Reading a Binding Site: Substitutions on a Minibinder

The target is an ASCH domain-containing protein from Alphaproteobacteria, and the binder is a minibinder, a small designed protein of 88 residues.

Target sequence: MAIDIQKFLEIFLDERGLHRTHEKVLYVQFILSSDEADYSFKNVFSGKRSAMFRIKQWFTSQDMSIPEIGYIIVLTDYFGQAHAVVEITDIKTVTYKNFTQEMALAAGVEGGDLDVWRATRQAAIMADCEAMKIVFHEDIEIMAMWFDLLYPQ
Starting binder sequence: MRYRLRVQKVKLPEPLPSDRVYAVSLIGRPPNRAILQVFFPNGDVYVIDARGDLSEILEVLYEIAREAVEEDSEEALEKILEAALARA

Computed backbone of the complex, before any changes:
């Protein structure tokens, strides 16, 4: 599984003339059921989903590379099959309370509905907070990472 | 033993609006760390934090995610996690 993803990425980057070290690559697993995965990937393919979001403290308090413009992200299903490759084109910080409709649109939420975004994202944010033993609050900082689709194209 | 796992179980203050178990986001690469979250409708969340050889941690976390979604029970997930911890 993991070897297949790395081999896929090596072939993809070579074919496109893109040169990234593995240190500049993130692997992000999409999602659980075939239906949910298909919907999420369709939103990436169409450009409706053009950004990803994670609390900033997850990166800055961990022994992990902090994402930068130009990083490659491989999007996989839960089987480990790669469905998309995207490249980070912009990074911004926003607080949870100041999350905007434009950002919700970029997350793939129909109409940029902030209530829907919060209903689907708050659980993940709270789980991160509980795991890191920090208290959730509305001023918590979110790293917003915009991306362009590189594969399929 | 080319990886280490830490497993935490946390409880969200409210049940999820979903009736499905799902695994969310595996994020990793230098310094060879990946985190898998498995969400249950009742608000139980398993956080599996893996460090070590990249190939090994990705393989074990995808195995856990696949089994968690397919078995759709906390009891089954806890057995899978116990086996994975014994291998670590």
């Amino acid at each position: 599984m993991a070897i297949d993803i790395q081999k896929f990425l090596e072939i993809f980057l070579d074919e496109r003339g893109l040169h990234r070290t593995h240190e500049k690559v993130l692997y992000v697993q999409f999602i659980l059921s075939s239906d949910e995965a298909d919907y999420s990937f369709k939103n990436v393919f169409s450009g409706k989903r053009s950004a990803m979001f994670r609390i900033k403290q997850w990166f800055t308090s961990q022994d992990m590379s902090i994402p930068e413009i130009g990083y490659i992200i491989v999007l996989t299903d839960y089987f480990g099959q790669a469905h998309a490759v995207v490249e980070i084109t912009d990074i911004k910080t926003v607080t949870y309370k100041n999350f905007t409709q434009e950002m919700a649109l970029a997350a793939g939420v129909e109409g940029g509905d902030l209530d829907v975004w919060r209903a689907t994202r708050q659980a993940a944010i709270m789980a991160d907070c509980e795991a890191m033993k920090i208290v959730f609050h509305e001023d918590i900082e979110i790293m917003a990472m915009w991306f362009d689709l590189l594969y399929p194209q | 033993m080319r990886y280490r796992l830490r497993v935490q179980k946390v409880k969200l203050p409210e049940p999820l609006p979903s009736d499905r178990v799902y695994a969310v986001s595996l994020i990793g690469r230098p310094p060879n760390r990946a985190i898998l979250q498995v969400f249950f409708p009742n608000g139980d969340v398993y956080v599996i934090d893996a460090r070590g050889d990249l190939s090994e941690i990705l393989e074990v976390l995808y195995e856990i995610a696949r089994e968690a979604v397919e078995e759709d029970s906390e009891e089954a997930l806890e057995k899978i996690l116990e086996a994975a911890l014994a291998r670590a």

Consider the site first. The target offers a helix with small alanines (A123, A124, A127) beside M126 and the acidic D128 and E130. Next to it lie W58 and Q62 on another helix, then the loop residues D63, M64 and S65. An exposed strand runs through L26, Y27, V28 and Q29, and Y78 and F79 sit at the far edge. The starting binder covers this surface with strands, loops and one long helix. All structures here are computed, and every change in binding is a prediction, not a measurement. Each variant below is built on the best design so far.

1. Problem: Take the substitutions I27V and R33H, on neighboring binder strands. I27 rests against the target's W58; R33 hydrogen-bonds to the target's Q62 and lies along it. Is it true, as my colleague thinks, that this variant is predicted to bind the target more poorly than the best design so far? I would value your opinion.
Solution: No, it is predicted to bind far more strongly, and both substitutions are carried forward. V27 keeps W58 and adds M64; H33 stays against Q62 and also reaches M64. The likely gain is extra contact with the nonpolar M64, though the two changes cannot be separated.

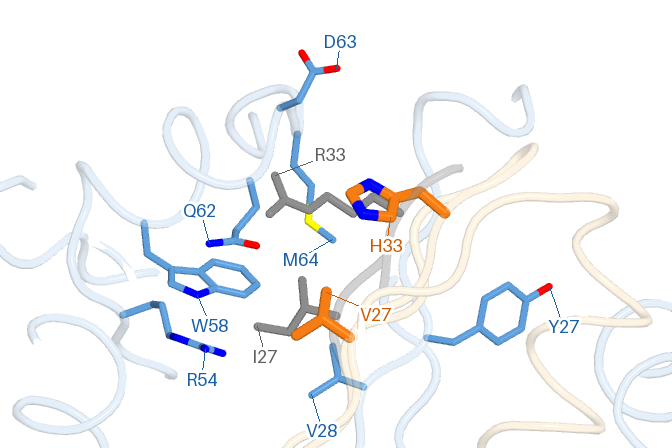
I27V and R33H near target residues W58, Q62 and M64, with the old side chains gray, the new ones orange and the target's residues blue. Dashes in these pictures mark polar contacts in a single prediction; a bond that most other predictions lack is treated as absent in the text.

2. Problem: Now combine R20F, F39L and A65T. In the binder, R20 only grazes the target's S33, F39 covers the target's A123, A124 and A127, and A65 sits lightly near Q29 and Y78. Would these substitutions leave the binder binding the target any differently, by prediction, from the best design so far?
Solution: Yes, far more weakly, so the best design stays as it was. L39 now meets only A127, F20 comes loosely near E36, and T65 rests on Y78. Leucine lacks phenylalanine's broad ring, which may leave the alanine patch less well covered.

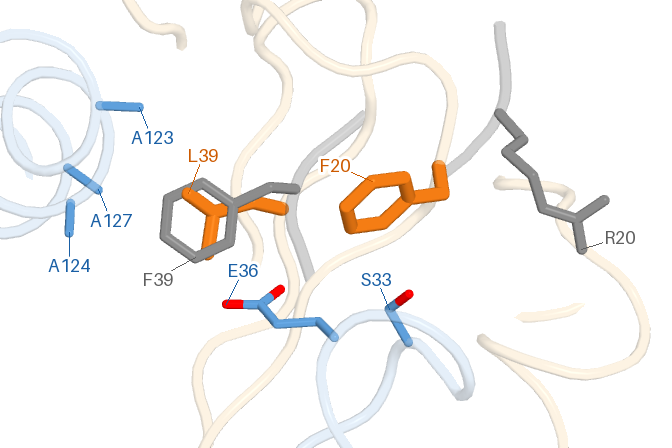
F39L and R20F, with target residues S33, E36, A123, A124 and A127.

3. Problem: Consider V24A, P30I and Y62D. Binder V24 pairs backbone to backbone with the target's I31. P30 nestles among H22, V25 and Y27, and Y62 lies against I5, T76, Y78, F79 and G80 while hydrogen-bonding to T76. Kindly let me know what you would expect this variant to do to the predicted strength of binding, if anything.
Solution: Weaken it greatly, according to the prediction; none of the three is kept. The model finds no reliable placement for the variant, so its new contacts cannot be read. One plausible factor is D62, which puts a negative charge where an aromatic ring had nonpolar neighbors.

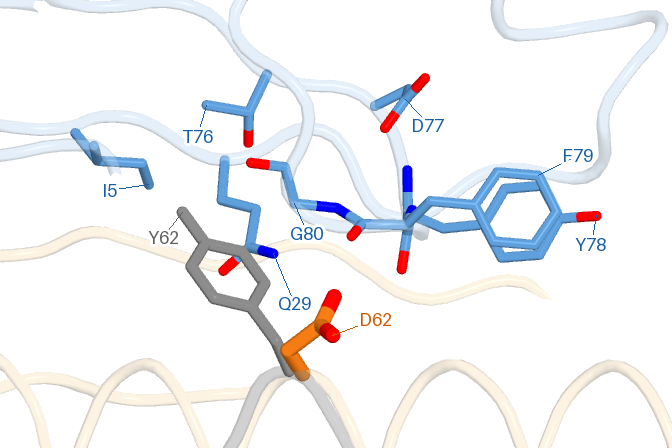
Y62D, with target residues I5, T76, Y78, F79 and G80.

4. Problem: Next come Q37F, on a binder strand, and S55L, on its helix. Q37 hydrogen-bonds to the target's D128; S55 hydrogen-bonds to Q6 and touches I3. Relative to the best design so far, is this variant predicted to be a tighter or a looser binder of the target?
Solution: Looser, by a wide margin, and neither substitution is kept. Again the computed pose is too uncertain to give contacts. Both changes replace a polar side chain with one that cannot hydrogen-bond, which may cost the links to D128 and Q6.

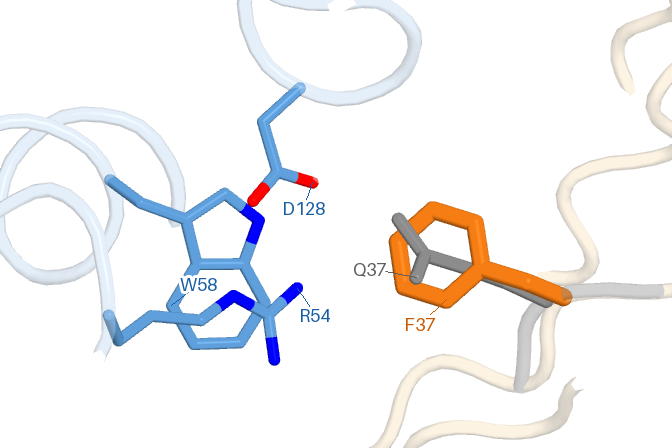
Q37F, laid onto the earlier design's pose, with target residues R54, W58 and D128.

5. Problem: Position 37 returns, now as Q37K, together with L58Y on the binder's helix. Q37 still hydrogen-bonds to the target's D128, and L58 lies against Y27. For predicted binding to the target, is the variant an upgrade or a downgrade?
Solution: A downgrade, and a large one, so the best design is unchanged. K37 does form a salt bridge with D128, but it also sits close to the positive R54, while Y58 touches I5 instead of Y27. Repulsion from R54 may offset the new salt bridge; L58Y may also contribute.

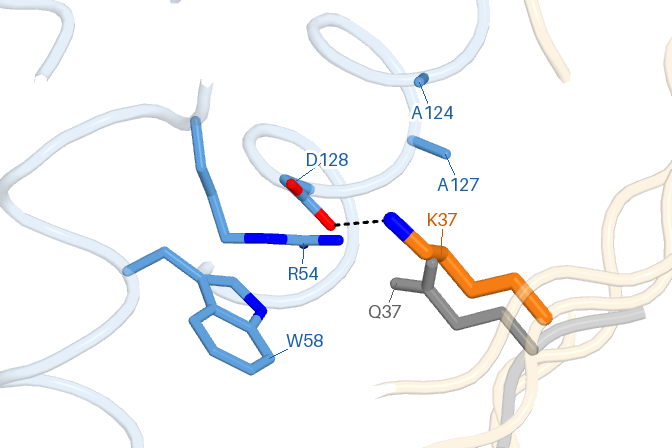
Q37K, with target residues R54 and D128.

6. Problem: Three substitutions fall on one binder strand: A23G, L26M and R29Q. A23 touches the target's F30 and L32. L26 pairs with Q29 through the backbone and also lies against it. R29 hydrogen-bonds to S65, Y71 and the backbone of E23, and lies along E23, L26 and M64. How would you describe the predicted impact on binding?
Solution: Positive, most likely; the variant is predicted to bind better, and all three substitutions are carried forward. G23 makes only slight contact with L32, and M26 keeps its partner. Q29 stays against L26 and M64, adds S65, and hydrogen-bonds to that residue's backbone. A neutral side chain may suit this partly nonpolar spot better than a charged one, but no single change can take the credit.

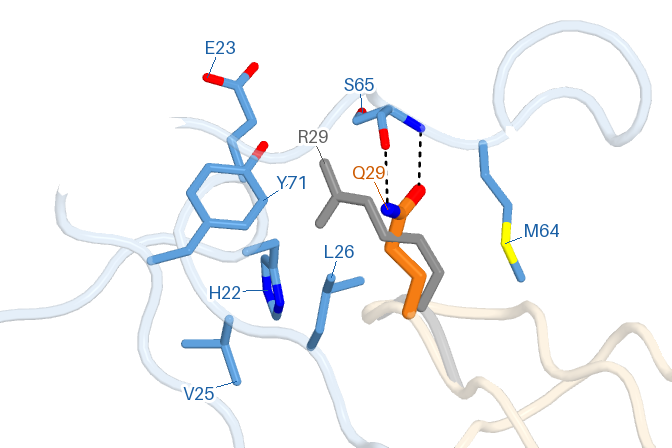
R29Q, with target residues E23, L26, M64, S65 and Y71.

7. Problem: Try P13Y, S18H and S25Y. Binder P13 sits on the target's M126, S18 has no steady contact, and S25 passes lightly by Q29, I31 and R54. Is it true, as my colleague thinks, that this variant is predicted to bind more poorly than the best design so far? I would value your opinion.
Solution: Yes, your colleague is right, and the predicted loss is large; nothing is kept. Y13 has no steady contact, H18 merely brushes E36, and Y25 gains V28 and F30. Elsewhere, V27 loses M64, and P30 loses V25 and Y27. The bulk of Y25 may disturb its surroundings, despite its own new contacts.

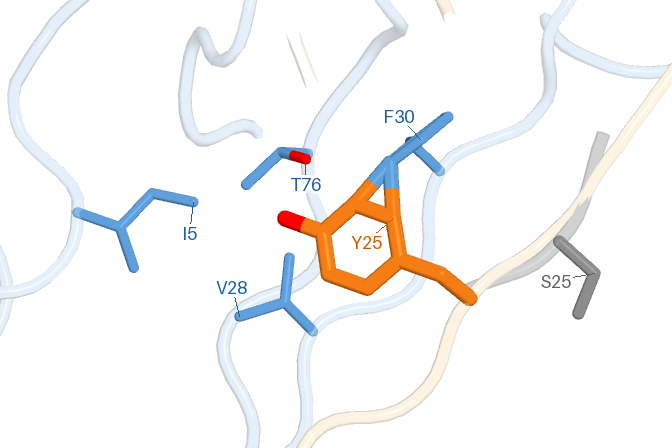
S25Y, with the old binder laid onto the new pose and target residues V28 and F30.

8. Problem: Consider V45Y, L54M and R66F. Binder V45 touches the target's A127, L54 lies against Q6 and Y27, and R66 lies along Y78 and F79. Would this variant be predicted to bind the target any differently from the best design so far?
Solution: Yes, more weakly, and the best design stands. All three new side chains keep the old partners, so the direct contacts do not explain the result. Small losses appear elsewhere, including L12's contact with A123. A tyrosine may simply be too bulky beside A127.

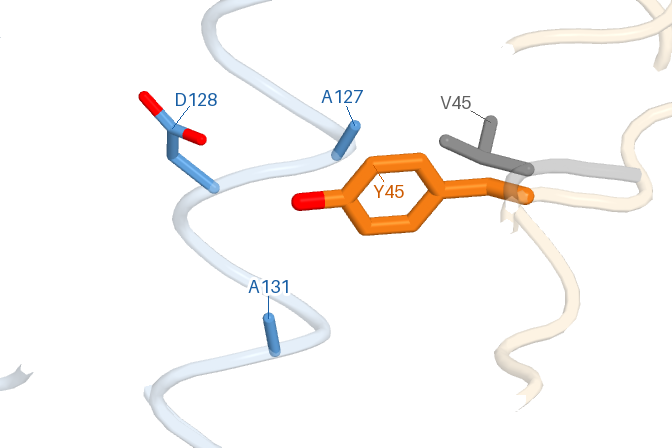
V45Y, with target residues A127, D128 and A131.

9. Problem: Now L12F, G23P and V27I. Binder L12 fills in against the target's A123, M126 and A127, G23 only skims L32, and V27 touches W58 and M64. Kindly let me know what you would expect these substitutions to do to the predicted strength of binding, if anything.
Solution: Weaken it, and by a great deal; none is kept. Yet F12 holds the same three partners, P23 gains I31, L32 and S33, and I27 adds L26 and R54. Meanwhile F39 loses A123 and A124. Proline is rigid and often ill suited to a strand, which may be part of the cause.

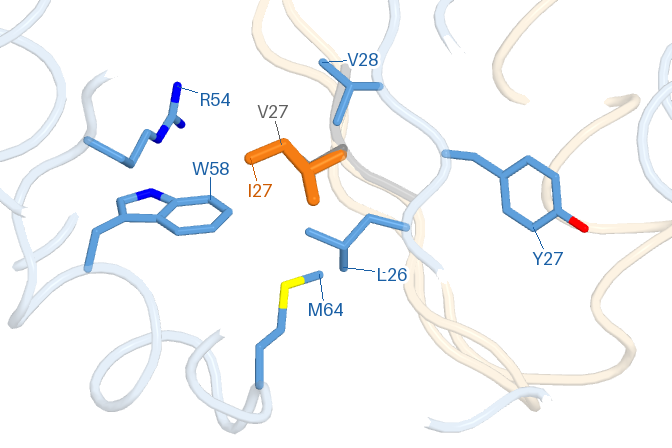
V27I, with target residues L26, R54, W58 and M64.

10. Problem: Two helix positions change together, Y62F and R66L. Binder Y62 lies against the target's I5, Q29, F79 and G80 and hydrogen-bonds to T76; R66 covers Y78 and F79. Relative to the best design so far, is the variant predicted to be a tighter or a looser binder?
Solution: Neither; its predicted affinity is about the same, and the best design is retained. F62 gives up the hydrogen bond but still meets I5, F79 and G80, and adds Y78. L66 keeps both aromatic partners. The retained nonpolar contact probably makes up for the lost polar groups.

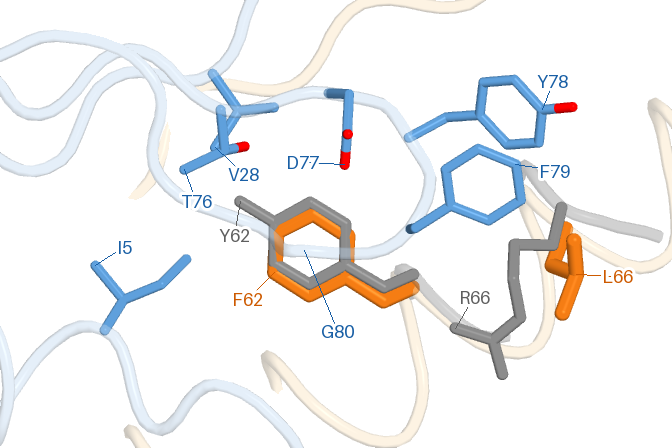
Y62F and R66L, with target residues I5, T76, Y78, F79 and G80.

11. Problem: Take K11H, P17Y and P30T. Binder K11 comes only loosely near the target's E130, P17 has no steady contact, and P30 sits against H22, V25 and Y27. For predicted binding, is this variant an upgrade or a downgrade?
Solution: A downgrade, again a large one, and no substitution is carried forward. H11 has no steady contact, and Y17 finds T120. T30 loses all three of proline's partners, leaving a hydrogen bond from its backbone to S65. Losing that nonpolar contact at position 30 is a likely contributor.

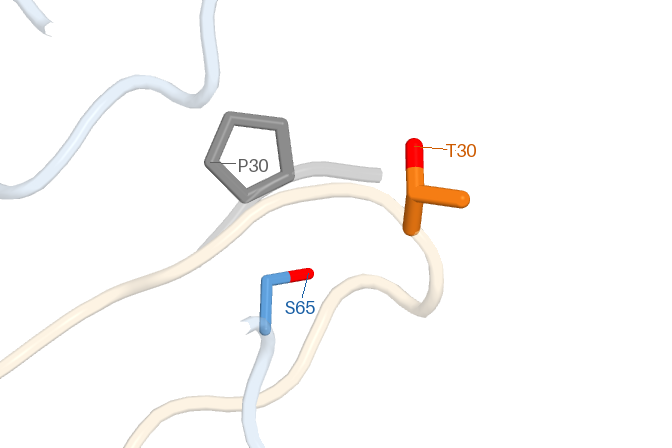
P30T, with the old binder laid onto the new pose and target residue S65.

12. Problem: Consider V24W and P31Q. Binder V24 lies loosely among the target's Q29, F30, I31, L32 and Y78, while P31 rests on H22. How would you describe the predicted impact on binding?
Solution: Negative, most likely; the variant is predicted to be a weaker binder, and the best design stays. W24 ends up against A124, away from V24's old neighbors, and Q31 has only loose contact with D63 and S65. Tryptophan is probably too large for valine's place.

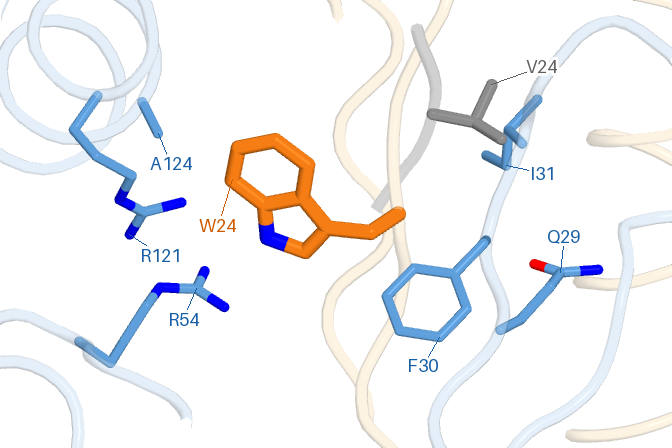
V24W, with the old binder laid onto the new pose and target residues Q29, F30, I31 and A124.

13. Problem: Next, R6M, G23P and P31V. Binder R6 hovers near the target's Q62, G23 lightly meets L32, and P31 rests on H22. Is it true, as my colleague thinks, that this variant is predicted to bind more poorly than the best design so far? I would value your opinion.
Solution: Yes, and much more poorly; all three are set aside. The model cannot settle on a pose, so the contacts explain nothing here. Proline's rigidity within the strand is again a possible cause, not an isolated one.

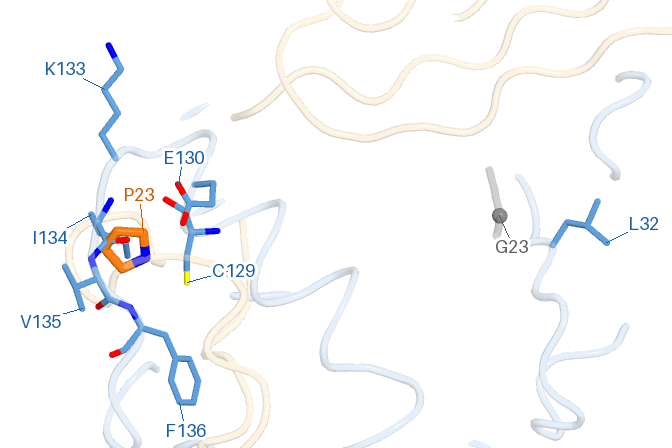
G23P, laid onto the earlier design's pose, with target residues including L32 and E130.

14. Problem: Now Q29M and E59R. Binder Q29 lies against the target's L26, M64 and S65 and hydrogen-bonds to the backbone of S65; E59 is just within reach of A2. Would this variant be predicted to bind any differently from the best design so far?
Solution: No, essentially no differently, and the best design is kept. M29 loses the hydrogen bond but holds L26, M64 and S65, while R59 has no steady contact. Methionine's nonpolar contact probably compensates for the lost polar link.

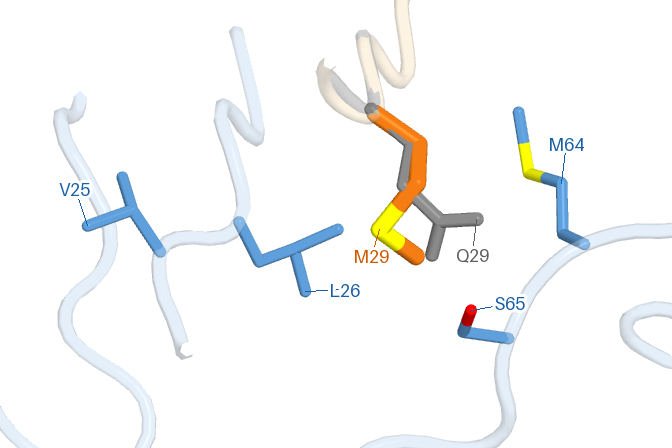
Q29M, with target residues L26, M64 and S65.

15. Problem: Finally, Q8M, L12A and R66K. Binder Q8 touches the target's A131, L12 fills in against A123, M126 and A127, and R66 lies along Y78 and F79. Kindly let me know what you would expect this variant to do to the predicted strength of binding, if anything.
Solution: Weaken it, by prediction, so nothing is carried forward. M8 and K66 keep their partners, but A12 loses M126 and only lightly meets A123 and A127. Alanine's small side chain probably leaves this nonpolar patch underfilled.

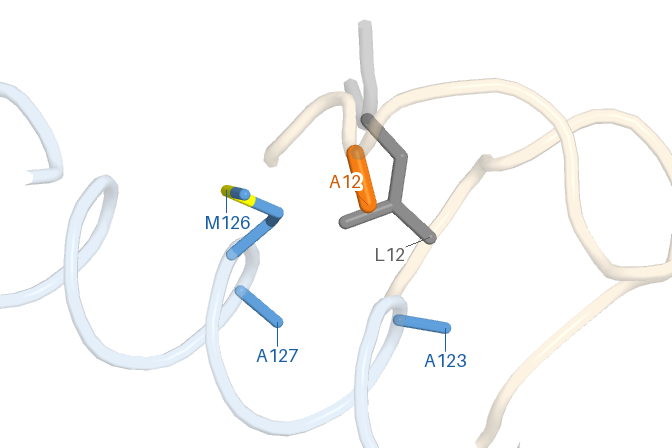
L12A, with target residues A123, M126 and A127.

The overall best is therefore the variant from problem 6. It carries A23G, L26M, I27V, R29Q and R33H, and is predicted to bind far better than the starting design.

Final binder sequence: MRYRLRVQKVKLPEPLPSDRVYGVSMVGQPPNHAILQVFFPNGDVYVIDARGDLSEILEVLYEIAREAVEEDSEEALEKILEAALARA

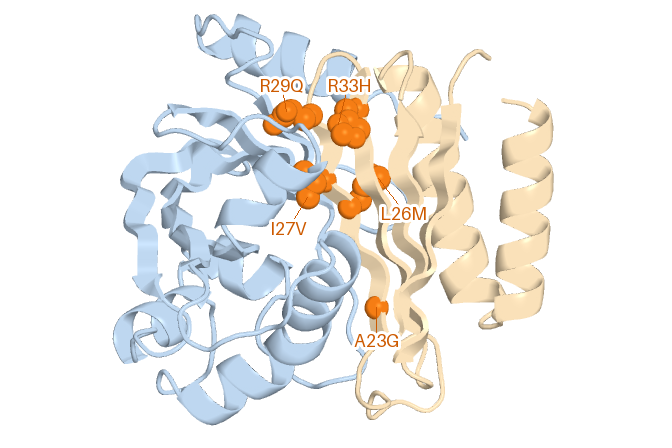
The whole final complex, with the target pale blue, the binder pale orange and the side chains that differ from the start as orange spheres.

What, then, does this target want from a binder? Most substitutions came in groups, so these lessons are what the predictions favor, not proven rules.

Against the alanine-rich helix, they favor medium to large nonpolar side chains: L12, F39 and V45. Variants that shrink position 12 or 39, or enlarge 12 or 45, all fare worse. Beside D128, Q37 is the best choice seen; neither phenylalanine nor lysine does well there.

Near W58 and M64, V27 and H33 serve well together. Position 29 wants a neutral side chain that can lie along L26 and M64, and glutamine and methionine appear equivalent. P30 and P31 are best left alone, since every variant that replaces either one is weaker. Position 24 favors valine over alanine or tryptophan, and position 23 accepts glycine but appears to resist proline.

On the helix, position 62 wants an aromatic ring near I5 and F79, with or without the hydroxyl, and not an acid. Position 66 should cover Y78 and F79, which arginine and leucine both manage.

Above all, avoid charge in nonpolar spots, positive charge near R54, and bulk where the fit is already close. A new contact alone does not promise a better predicted binder.